# Tuning a nanobody against a Planctomycetia WGR domain protein

The target is a WGR domain-containing protein from Planctomycetia, and this sequence may be just one domain of it. The site combines a β-strand with a neighboring helical stretch rich in glutamates and hydrophobic residues.

Target sequence: MDDRLVVVFEAHHPDRDHHRWYEMAVGRDLFDHWMMTIRYGRIGQPGQQRRYTAVDPDALRAIIRAHLLRRLSAPRRIGCAYRLASCMCATELDLSWLPEDVIERFERSPLSGPER

Starting nanobody: QVQLVESGGGLVQAGGSLRLSCVVSGSFDRVLFSGWYRQAPGKQRELVAAINSFGNANYVDSVKGRFTISKDNAKKTVYLQMNSLKPEDTADYFCNLLIFAGGLKLVWGQGTQVTVSS

Computed backbone of the complex, before any changes:
């Protein structure tokens, strides 16, 4: 899909060599509906995949927001934080799928950023 | 205003190497990640490699083991080391940044041409 927004998050447990990954892709399906595909799992395991579609982009944005907020709760649930690992975007308009306030919270974790 | 300038492209024989540079200028709060993309004539732009603010890198399968993305924060420069080049790597190469600068923004460079002859 050449018009997709693809965002990947990774979480690494500090006490073990465990790597979890979470990929979110947003684009159009064969029927020109908006679609979010998530893929996630642990490194070295098959992982899971889920698809969500909507005609109304705002309905899909709400689903995207809920899934990203779930990733922010990772420190409490699994003992390590997901961090933004990559972002591919065909156009600047595809960035509108990302809730900036939620994305900013990933960046504000105690371990985020290259500074210091 | 953030600007990106790529350099290091050129003509190279198959099996050769090139190192691309992407120099970042301007003011921003933070870089979330940097990426290198390529576009061959008549094709869509595709990801080649990306590196995040924590230094984690990922690659498209066709370049794994041959290309390495890296960054130098002091020089505000992102690099793509391309080894074992193949004719199918021929393309315009572009860098981008995902940044916070009064909001989330994606910034692109102008590109640098890589041509790999057989």
């Amino acid at each position: 899909m050449d018009d997709r927004l693809v965002v990947v998050f990774e979480a690494h447990h500090p006490d073990r060599d465990h790597h979890r990954w979470y990929e979110m892709a947003v684009g159009r399906d064969l029927f020109d509906h908006w679609m979010m595909t998530i893929r996630y799992g642990r490194i070295g395991q098959p992982g899971q995949q889920r698809r969500y579609t909507a005609v109304d982009p705002d309905a899909l944005r709400a689903i995207i927001r809920a899934h990203l907020l779930r990733r922010l709760s990772a420190p409490r649930r699994i003992g390590c934080a997901y961090r933004l690992a990559s972002c591919m975007c065909a156009t600047e308009l595809d960035l509108s799928w990302l809730p900036e306030d939620v994305i900013e919270r990933f960046e504000r974790s105690p371990l985020s950023g290259p500074e210091r | 205003q953030v600007q990106l300038v790529e350099s290091g492209g050129g003509l190279v024989q198959a099996g050769g190497s090139l190192r691309l540079s992407c120099v970042v200028s301007g003011s921003f709060d933070r870089v979330l990640f940097s990426g290198w993309y390529r576009q061959a004539p008549g094709k869509q732009r595709e990801l080649v490699a990306a590196i995040n603010s924590f230094g984690n890198a990922n690659y498209v399968d066709s370049v794994k083991g041959r290309f390495t993305i890296s960054k130098d924060n002091a020089k505000k420069t992102v690099y793509l080391q391309m080894n074992s080049l193949k004719p199918e790597d021929t393309a315009d190469y572009f860098c981008n940044l995902l940044i916070f600068a009064g909001g989330l923004k994606l910034v692109w460079g102008q590109g640098t041409q890589v041509t790999v002859s057989s």

Numbering runs sequentially along each chain, with no antibody scheme. Every structure and binding effect here is computed, not measured. Each variant is compared with the template, the best design so far, and replaces it only if predicted to bind better.

## 1. Asn52→Val

The binder's Asn52, in CDR2, hydrogen-bonds to the backbone of target Leu84. If Asn52→Val were the only change, would predicted binding remain the same?

No, it decreases, and no reliable pose emerges. Valine's side chain cannot hydrogen-bond, so it probably gives up an anchor on the target's strand.

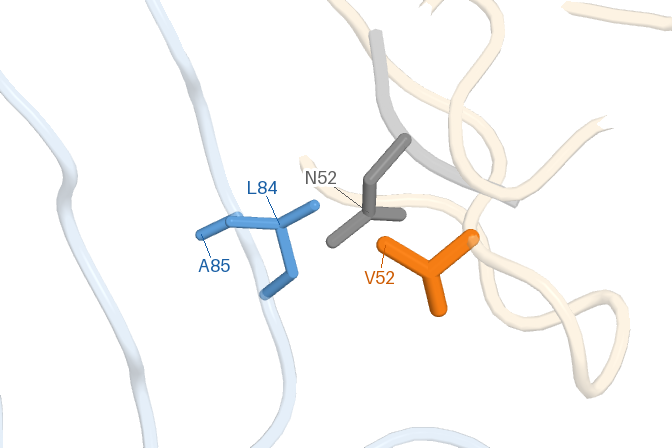
Asn52→Val near target Leu84 and Ala85, with the old side chain gray, the new one orange and target residues blue. These views use one predicted model apiece and draw its polar contacts as dashes; a bond that most other predictions lack is treated as absent in the text.

## 2. Phe33→Tyr, Ser53→Thr and Gly103→Glu

Phe33 in CDR1 rests against target Ser86 and Cys87. Ser53 in CDR2 and Gly103 in CDR3 only graze target Glu107 and Glu100, respectively. Is this variant predicted to be better, worse or tied?

Worse, and its placement is uncertain. A new acid near target Glu100 could be repelled, or the other swaps could crowd the interface, but their effects can't be separated.

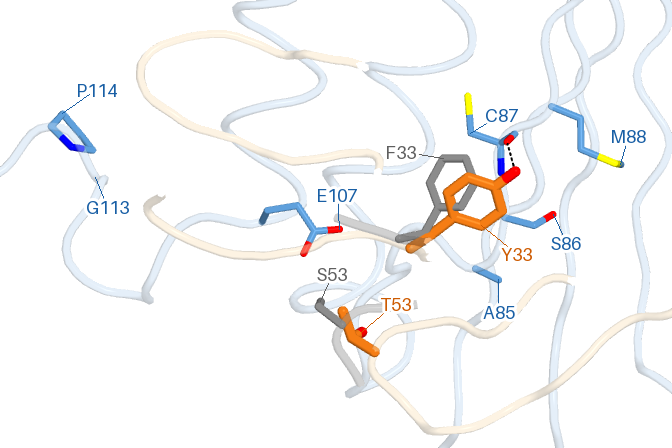
Phe33→Tyr and Ser53→Thr, with target Ser86, Cys87 and Glu107.

## 3. Asn56→Asp

Asn56 in CDR2 has no lasting contact with the target. If we make Asn56→Asp, do we lose predicted affinity?

No, we gain it, and this variant becomes the template. Asp56 forms a salt bridge with target Arg83, a likely source of the gain, since the swap adds charge with little change in shape. The binder's Phe54 also picks up target Gly113 and Pro114, while framework Gln44 lets go of target Asp2.

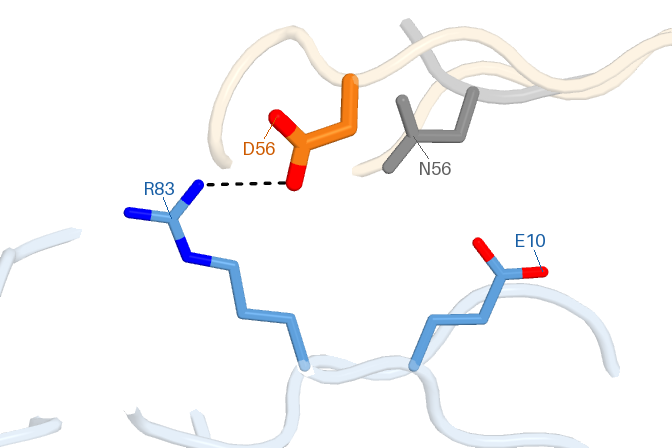
Asn56→Asp, with target Glu10 and Arg83.

## 4. Asn52→Gln

In the new template, Asn52 still bonds to the backbone of target Leu84. Would you expect Asn52→Gln to help the binder engage?

No, it is predicted to hinder engagement badly, leaving no dependable pose. Glutamine keeps the amide but reaches one carbon farther. Taken with valine, this suggests the position needs both a hydrogen-bonding group and asparagine's length.

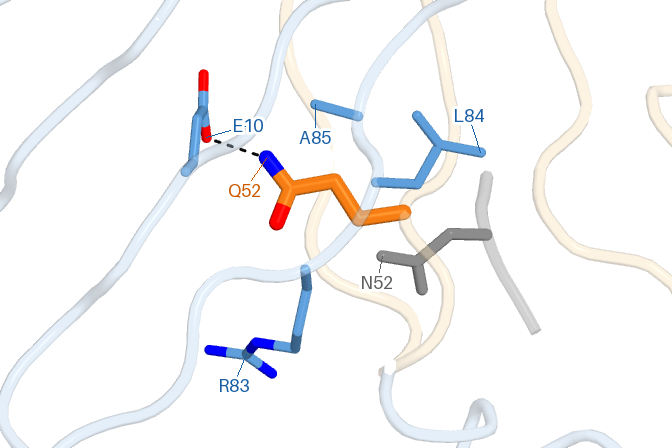
Asn52→Gln, with target Arg83, Leu84 and Ala85.

## 5. Arg30→Tyr, Ala50→Met and Ser53→Thr

Arg30 in CDR1 forms a salt bridge with target Glu104, and Ala50 in CDR2 brushes target Ala85. Ser53 now hydrogen-bonds to target Glu107 and pairs backbone to backbone with target Glu115. What happens to binding with these swaps?

Predicted binding drops sharply, and the pose is unresolved. Tyrosine cannot supply the salt bridge, and methionine and threonine add bulk, so any of them might contribute.

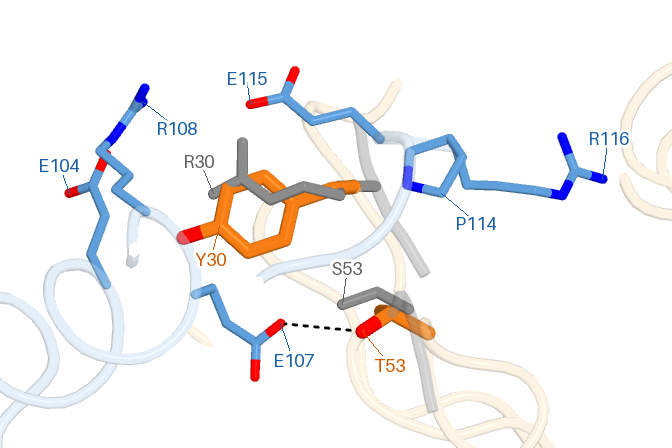
Ser53→Thr and Arg30→Tyr, with target Glu104, Glu107 and Glu115.

## 6. Arg30→Glu

This swap changes only Arg30, the partner of target Glu104. Is the Arg30→Glu variant predicted to be the better binder?

No, it is predicted to be far worse, with no convincing pose. Reversing the charge probably turns attraction to the acidic helix into repulsion. Like tyrosine, glutamate removes a positive charge that this spot appears to need.

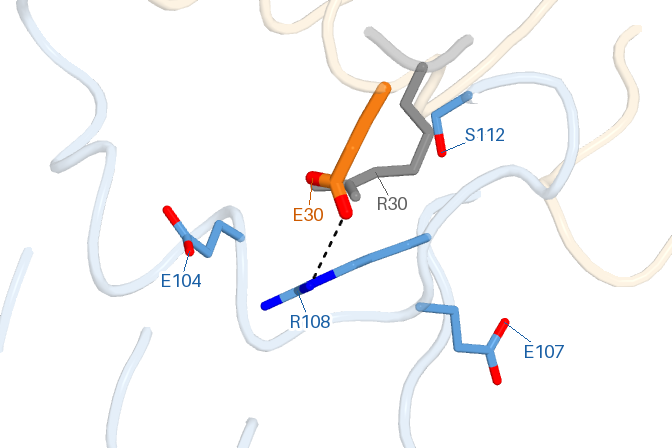
Arg30→Glu, with target Glu104, Glu107 and Arg108.

## 7. Asp56→Glu, Leu98→Tyr and Lys105→Arg

Asp56 pairs with target Arg83. In CDR3, the binder's Leu98 nestles against target Cys87 and Leu95, while Lys105 skims target Glu92 and Leu95. With only these differences, would predicted binding stay the same?

No, it falls steeply, and the binder can't be placed reliably. Tyrosine may be too large for the leucine's niche, or the longer acid may misalign the salt bridge. This variant can't tell us which swap matters.

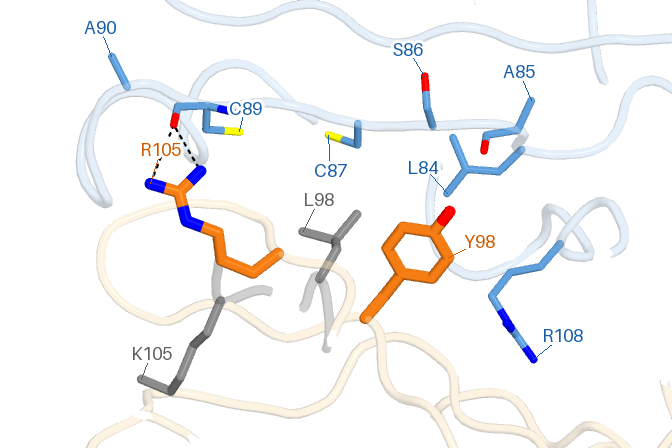
Leu98→Tyr and Lys105→Arg, with target Leu84, Cys87 and Cys89.

## 8. Phe54→Gln, Gly103→Tyr and Lys105→His

Phe54 in CDR2 lies against target Arg83, Glu107, Gly113 and Pro114. Gly103 and Lys105 touch the target only lightly. Would the prediction call this variant better, worse or a tie?

Worse. His105 gains a hydrogen bond and packing with target Glu92, and Tyr103 hardly meets target Glu100. Gln54 keeps only target Arg83, while the binder's Asn52 hydrogen bond and Asp56 salt bridge disappear. The aromatic ring may have braced CDR2, though its role isn't isolated.

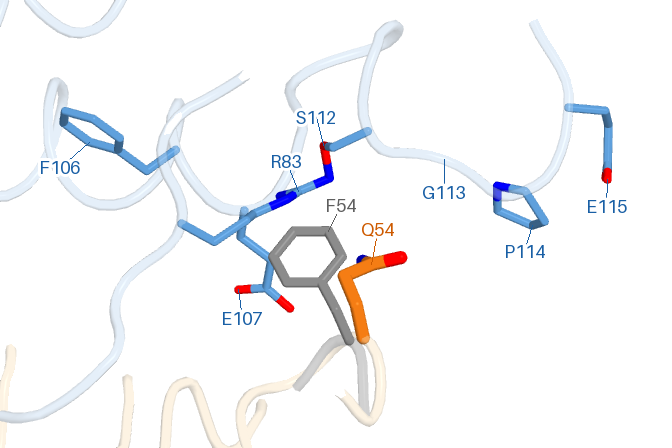
Phe54→Gln, with target Arg83, Glu107, Gly113 and Pro114.

## 9. Lys105→Val

Lys105 sits at the edge of contact with target Glu92 and Leu95. Does Lys105→Val cost predicted affinity?

Yes, predicted affinity falls. Valine grazes the same residues, so the contacts don't explain the drop. A positive charge may help near this acidic surface even without a direct bond.

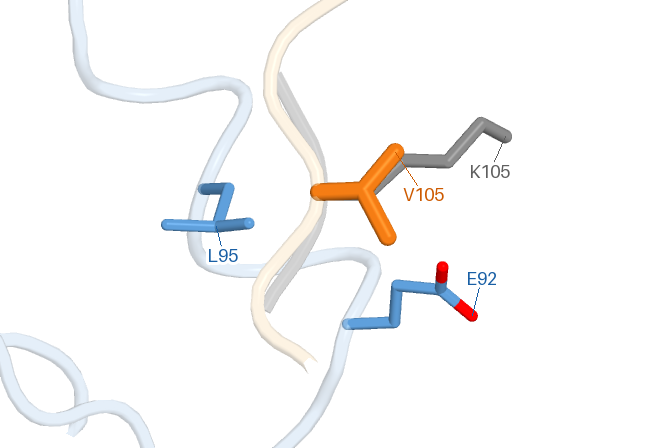
Lys105→Val, with target Glu92 and Leu95.

## 10. Lys105→Arg

The same lysine, loosely placed by target Glu92 and Leu95, now becomes arginine. Should that help the binder engage?

No, predicted engagement is about the same, so the template keeps lysine. Arg105 does form a salt bridge with target Glu92, but lysine may already provide most of the benefit of a positive charge.

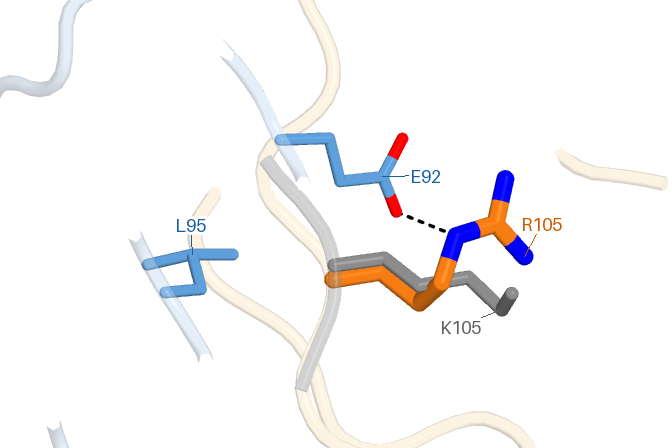
Lys105→Arg, with target Glu92 and Leu95.

## 11. Ser53→Val, Phe54→Glu and Phe100→His

Ser53 bonds to target Glu107 and Glu115, and Phe54 spans target Arg83, Glu107, Gly113 and Pro114. The binder's Phe100, in CDR3, leans on target Ile103 and Glu104. How does binding respond to these swaps?

It is predicted to decrease greatly, with no trustworthy pose. The variant removes a hydroxyl, replaces both phenyl rings and puts an acid near target Glu107. Each is a plausible cost.

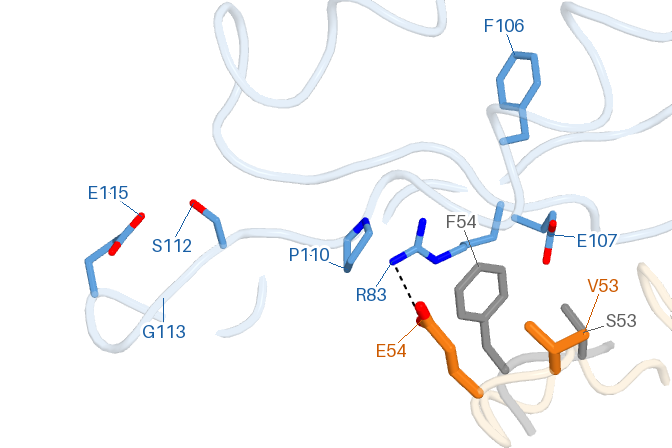
Phe54→Glu and Ser53→Val, with target Arg83, Glu107 and Glu115.

## 12. Phe100→Tyr, Leu104→Lys and Leu106→Tyr

All of these lie in CDR3. Phe100 contacts target Ile103 and Glu104, and Leu106 contacts target Cys89. The binder's Leu104 touches target Leu98 and Glu100, bonding to the latter through its own backbone. Is this variant predicted to bind better?

No, much worse, and its pose is uncertain. Charge and bulkier polar rings may suit this partly hydrophobic patch poorly, though no single swap can be blamed.

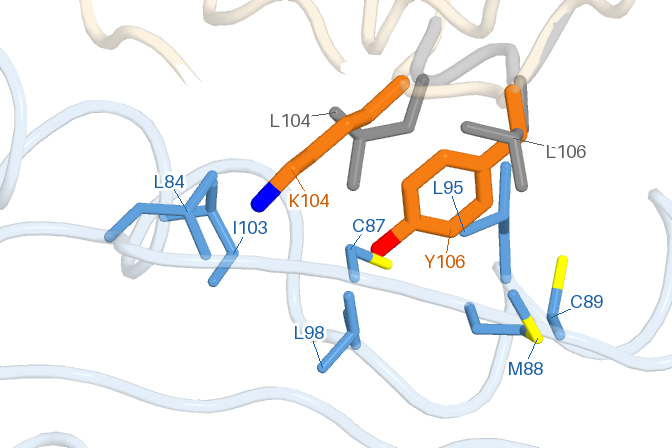
Leu104→Lys and Leu106→Tyr laid onto the earlier design's pose, with target Cys89, Leu95, Leu98 and Ile103.

## 13. Asp56→Ile

Asp56 holds the salt bridge to target Arg83. If Asp56→Ile were the only difference, would modelled binding be unchanged?

No, it decreases steeply, and no clear pose remains. Isoleucine can't pair with arginine. The original asparagine managed without that bridge, so a branched, greasy side chain is probably a poor fit in itself.

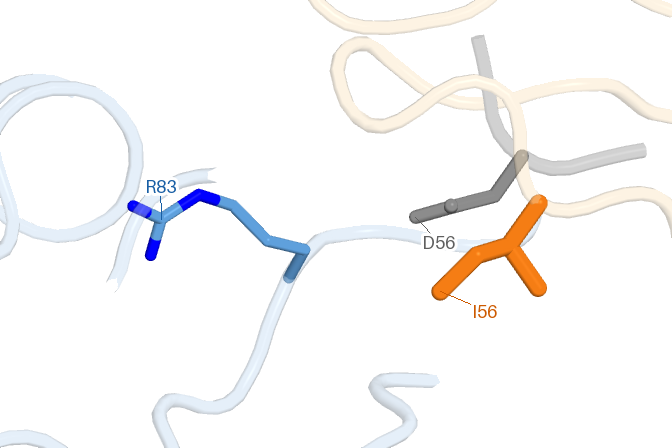
Asp56→Ile, with target Arg83.

## 14. Ser53→Arg

Ser53 hydrogen-bonds to target Glu107 and to the backbone of target Glu115. Is Ser53→Arg predicted to be better, worse or tied?

Far worse. Arg53 makes salt bridges with both glutamates and bonds to the backbone of target Glu107 and Arg116. Yet the binder's Arg30 loses target Glu104, Asn52 loses target Leu84, and Phe54 slips off target Glu107. Making room for the long side chain probably disturbs these more valuable contacts.

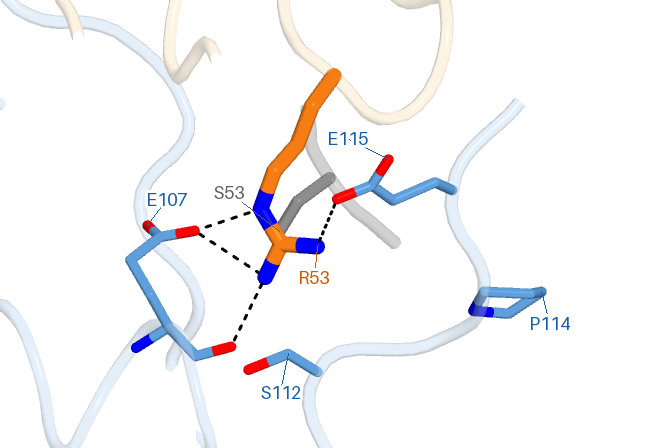
Ser53→Arg, with target Glu107, Pro114 and Glu115.

## 15. Phe33→Val

Phe33 presses on Ser86 and Cys87 of the target's strand. If we make Phe33→Val, do we lose predicted affinity?

No, we gain a great deal, and this variant becomes the template. Val33 settles against target Leu84 and Ala85. The binder's Asn58 and Asn96 now hydrogen-bond to the backbone of target Ala85 and Cys87, respectively, and its Leu104 reaches target Leu95. The large ring probably held the binder away from the strand.

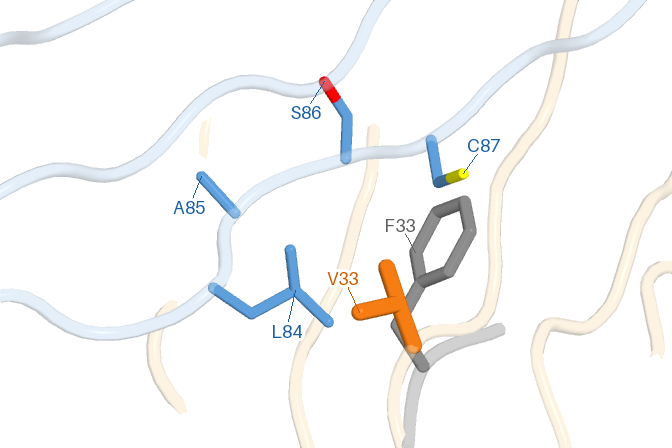
Phe33→Val, with target Leu84, Ala85, Ser86 and Cys87.

## 16. Phe100→Lys, Gly103→Arg and Lys105→Arg

The binder's Phe100 now rests only on target Glu104. Gly103 grazes target Glu100, and Lys105 grazes target Glu92 and Leu95. Would you expect these CDR3 swaps to help?

Yes, they are predicted to help, and all join the template. Lys100 forms salt bridges with target Glu100 and Glu104, Arg105 pairs with target Glu92, and Arg103 stays peripheral. Framework Trp108 gains a bond to the backbone of target Cys89, while the binder's Leu104 loses target Leu95 and Leu98.

Added positive charge likely complements the acidic helices. Arg105 alone made little difference in an earlier template, but the credit here belongs to the set.

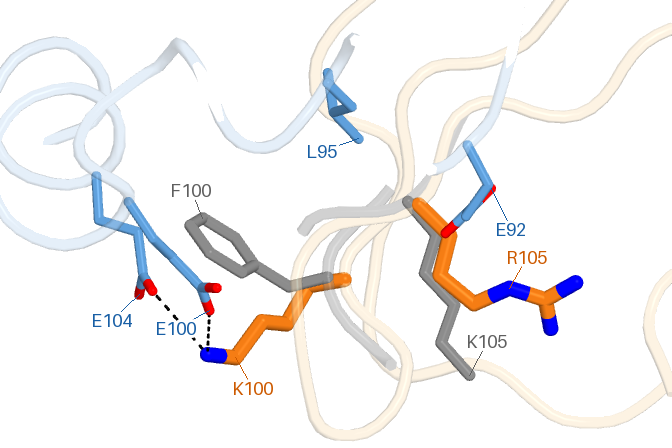
Phe100→Lys and Lys105→Arg, with target Glu92, Glu100 and Glu104.

## 17. Leu104→Pro

The binder's Leu104 now lies against target Glu100 and Ile103, and its backbone hydrogen-bonds to that glutamate. What does Leu104→Pro do to binding?

Predicted binding decreases. Pro104 still touches target Glu100 but loses target Ile103 and the hydrogen bond, consistent with proline's short reach and missing backbone NH. Elsewhere, the binder's Arg30 loses target Glu104, Lys100 loses target Glu100, and Leu32 leaves target Leu84.

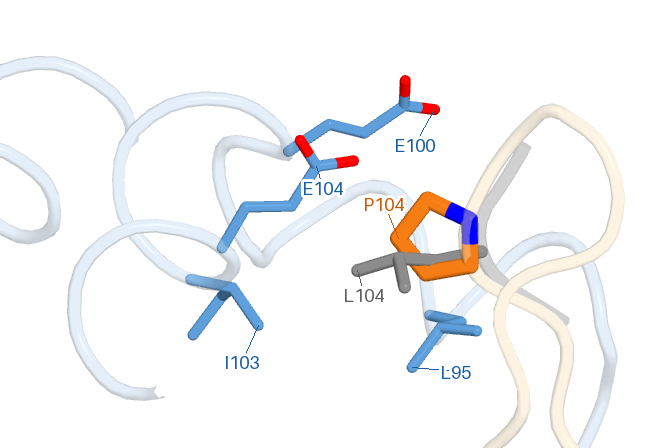
Leu104→Pro, with target Glu100, Ile103 and Glu104.

## 18. Leu104→Ala

This swap shortens the same leucine, which contacts target Glu100 and Ile103. Is the Leu104→Ala variant predicted to be the better binder?

No, it is predicted to be worse. Ala104 keeps the backbone hydrogen bond but, like proline, misses target Ile103, and the binder's Leu32 again leaves target Leu84. Leucine's hydrophobic reach therefore seems to matter in its own right.

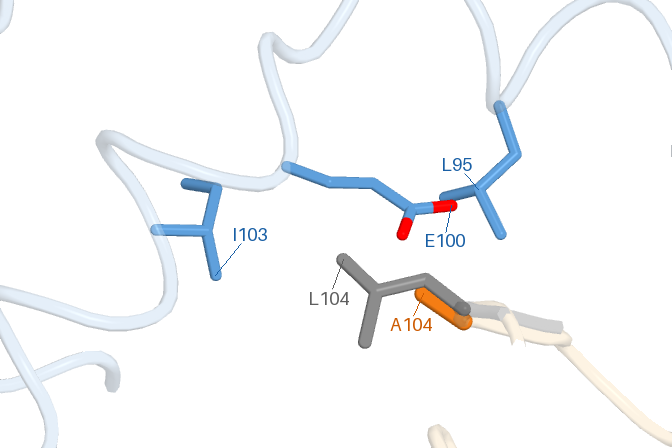
Leu104→Ala, with target Leu95, Glu100 and Ile103.

## What this target wants from a binder

The best design is variant 16, carrying Phe33→Val, Asn56→Asp, Phe100→Lys, Gly103→Arg and Lys105→Arg. It is predicted to bind far better than the starting nanobody, with a confidently modelled interface.

Final sequence: QVQLVESGGGLVQAGGSLRLSCVVSGSFDRVLVSGWYRQAPGKQRELVAAINSFGDANYVDSVKGRFTISKDNAKKTVYLQMNSLKPEDTADYFCNLLIKAGRLRLVWGQGTQVTVSS

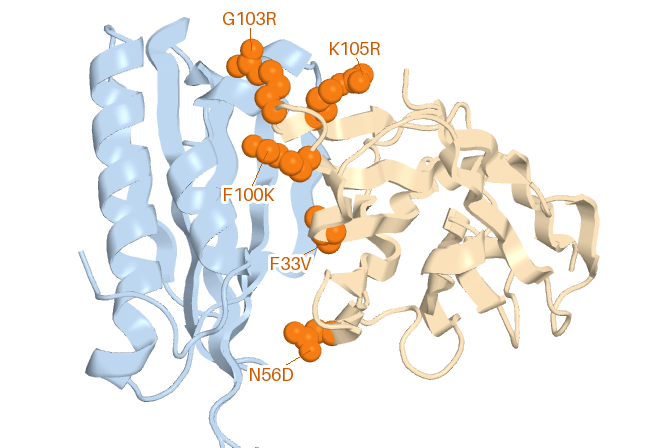
The whole final complex, with the target pale blue, the binder pale orange and side chains that differ from the start as orange spheres.

Along the target's strand, the predictions favor a close fit and hydrogen bonds to backbone. The binder's Asn52, Asn58, Tyr37, Asn96 and Trp108 supply those bonds, from target Leu84 through Cys89. Compact valine at binder position 33 seems to allow that approach, and position 52 prefers asparagine to valine or glutamine.

Around the strand, they favor matched charges: binder Asp56 opposite target Arg83, and binder Arg30, Lys100 and Arg105 facing the target's glutamates. Lysine did about as well as arginine at binder position 105.

They also favor keeping the binder's Leu104 against target Ile103, and small Ser53 bonded to target Glu107. The binder's Phe54, Leu98 and Leu106 add packing, though they were never swapped alone.

The predictions argue against an acid at binder position 30, greasy side chains at 56 or 105, and trimming Leu104. They also warn against long side chains that win new salt bridges at the expense of established contacts, as arginine does at binder position 53.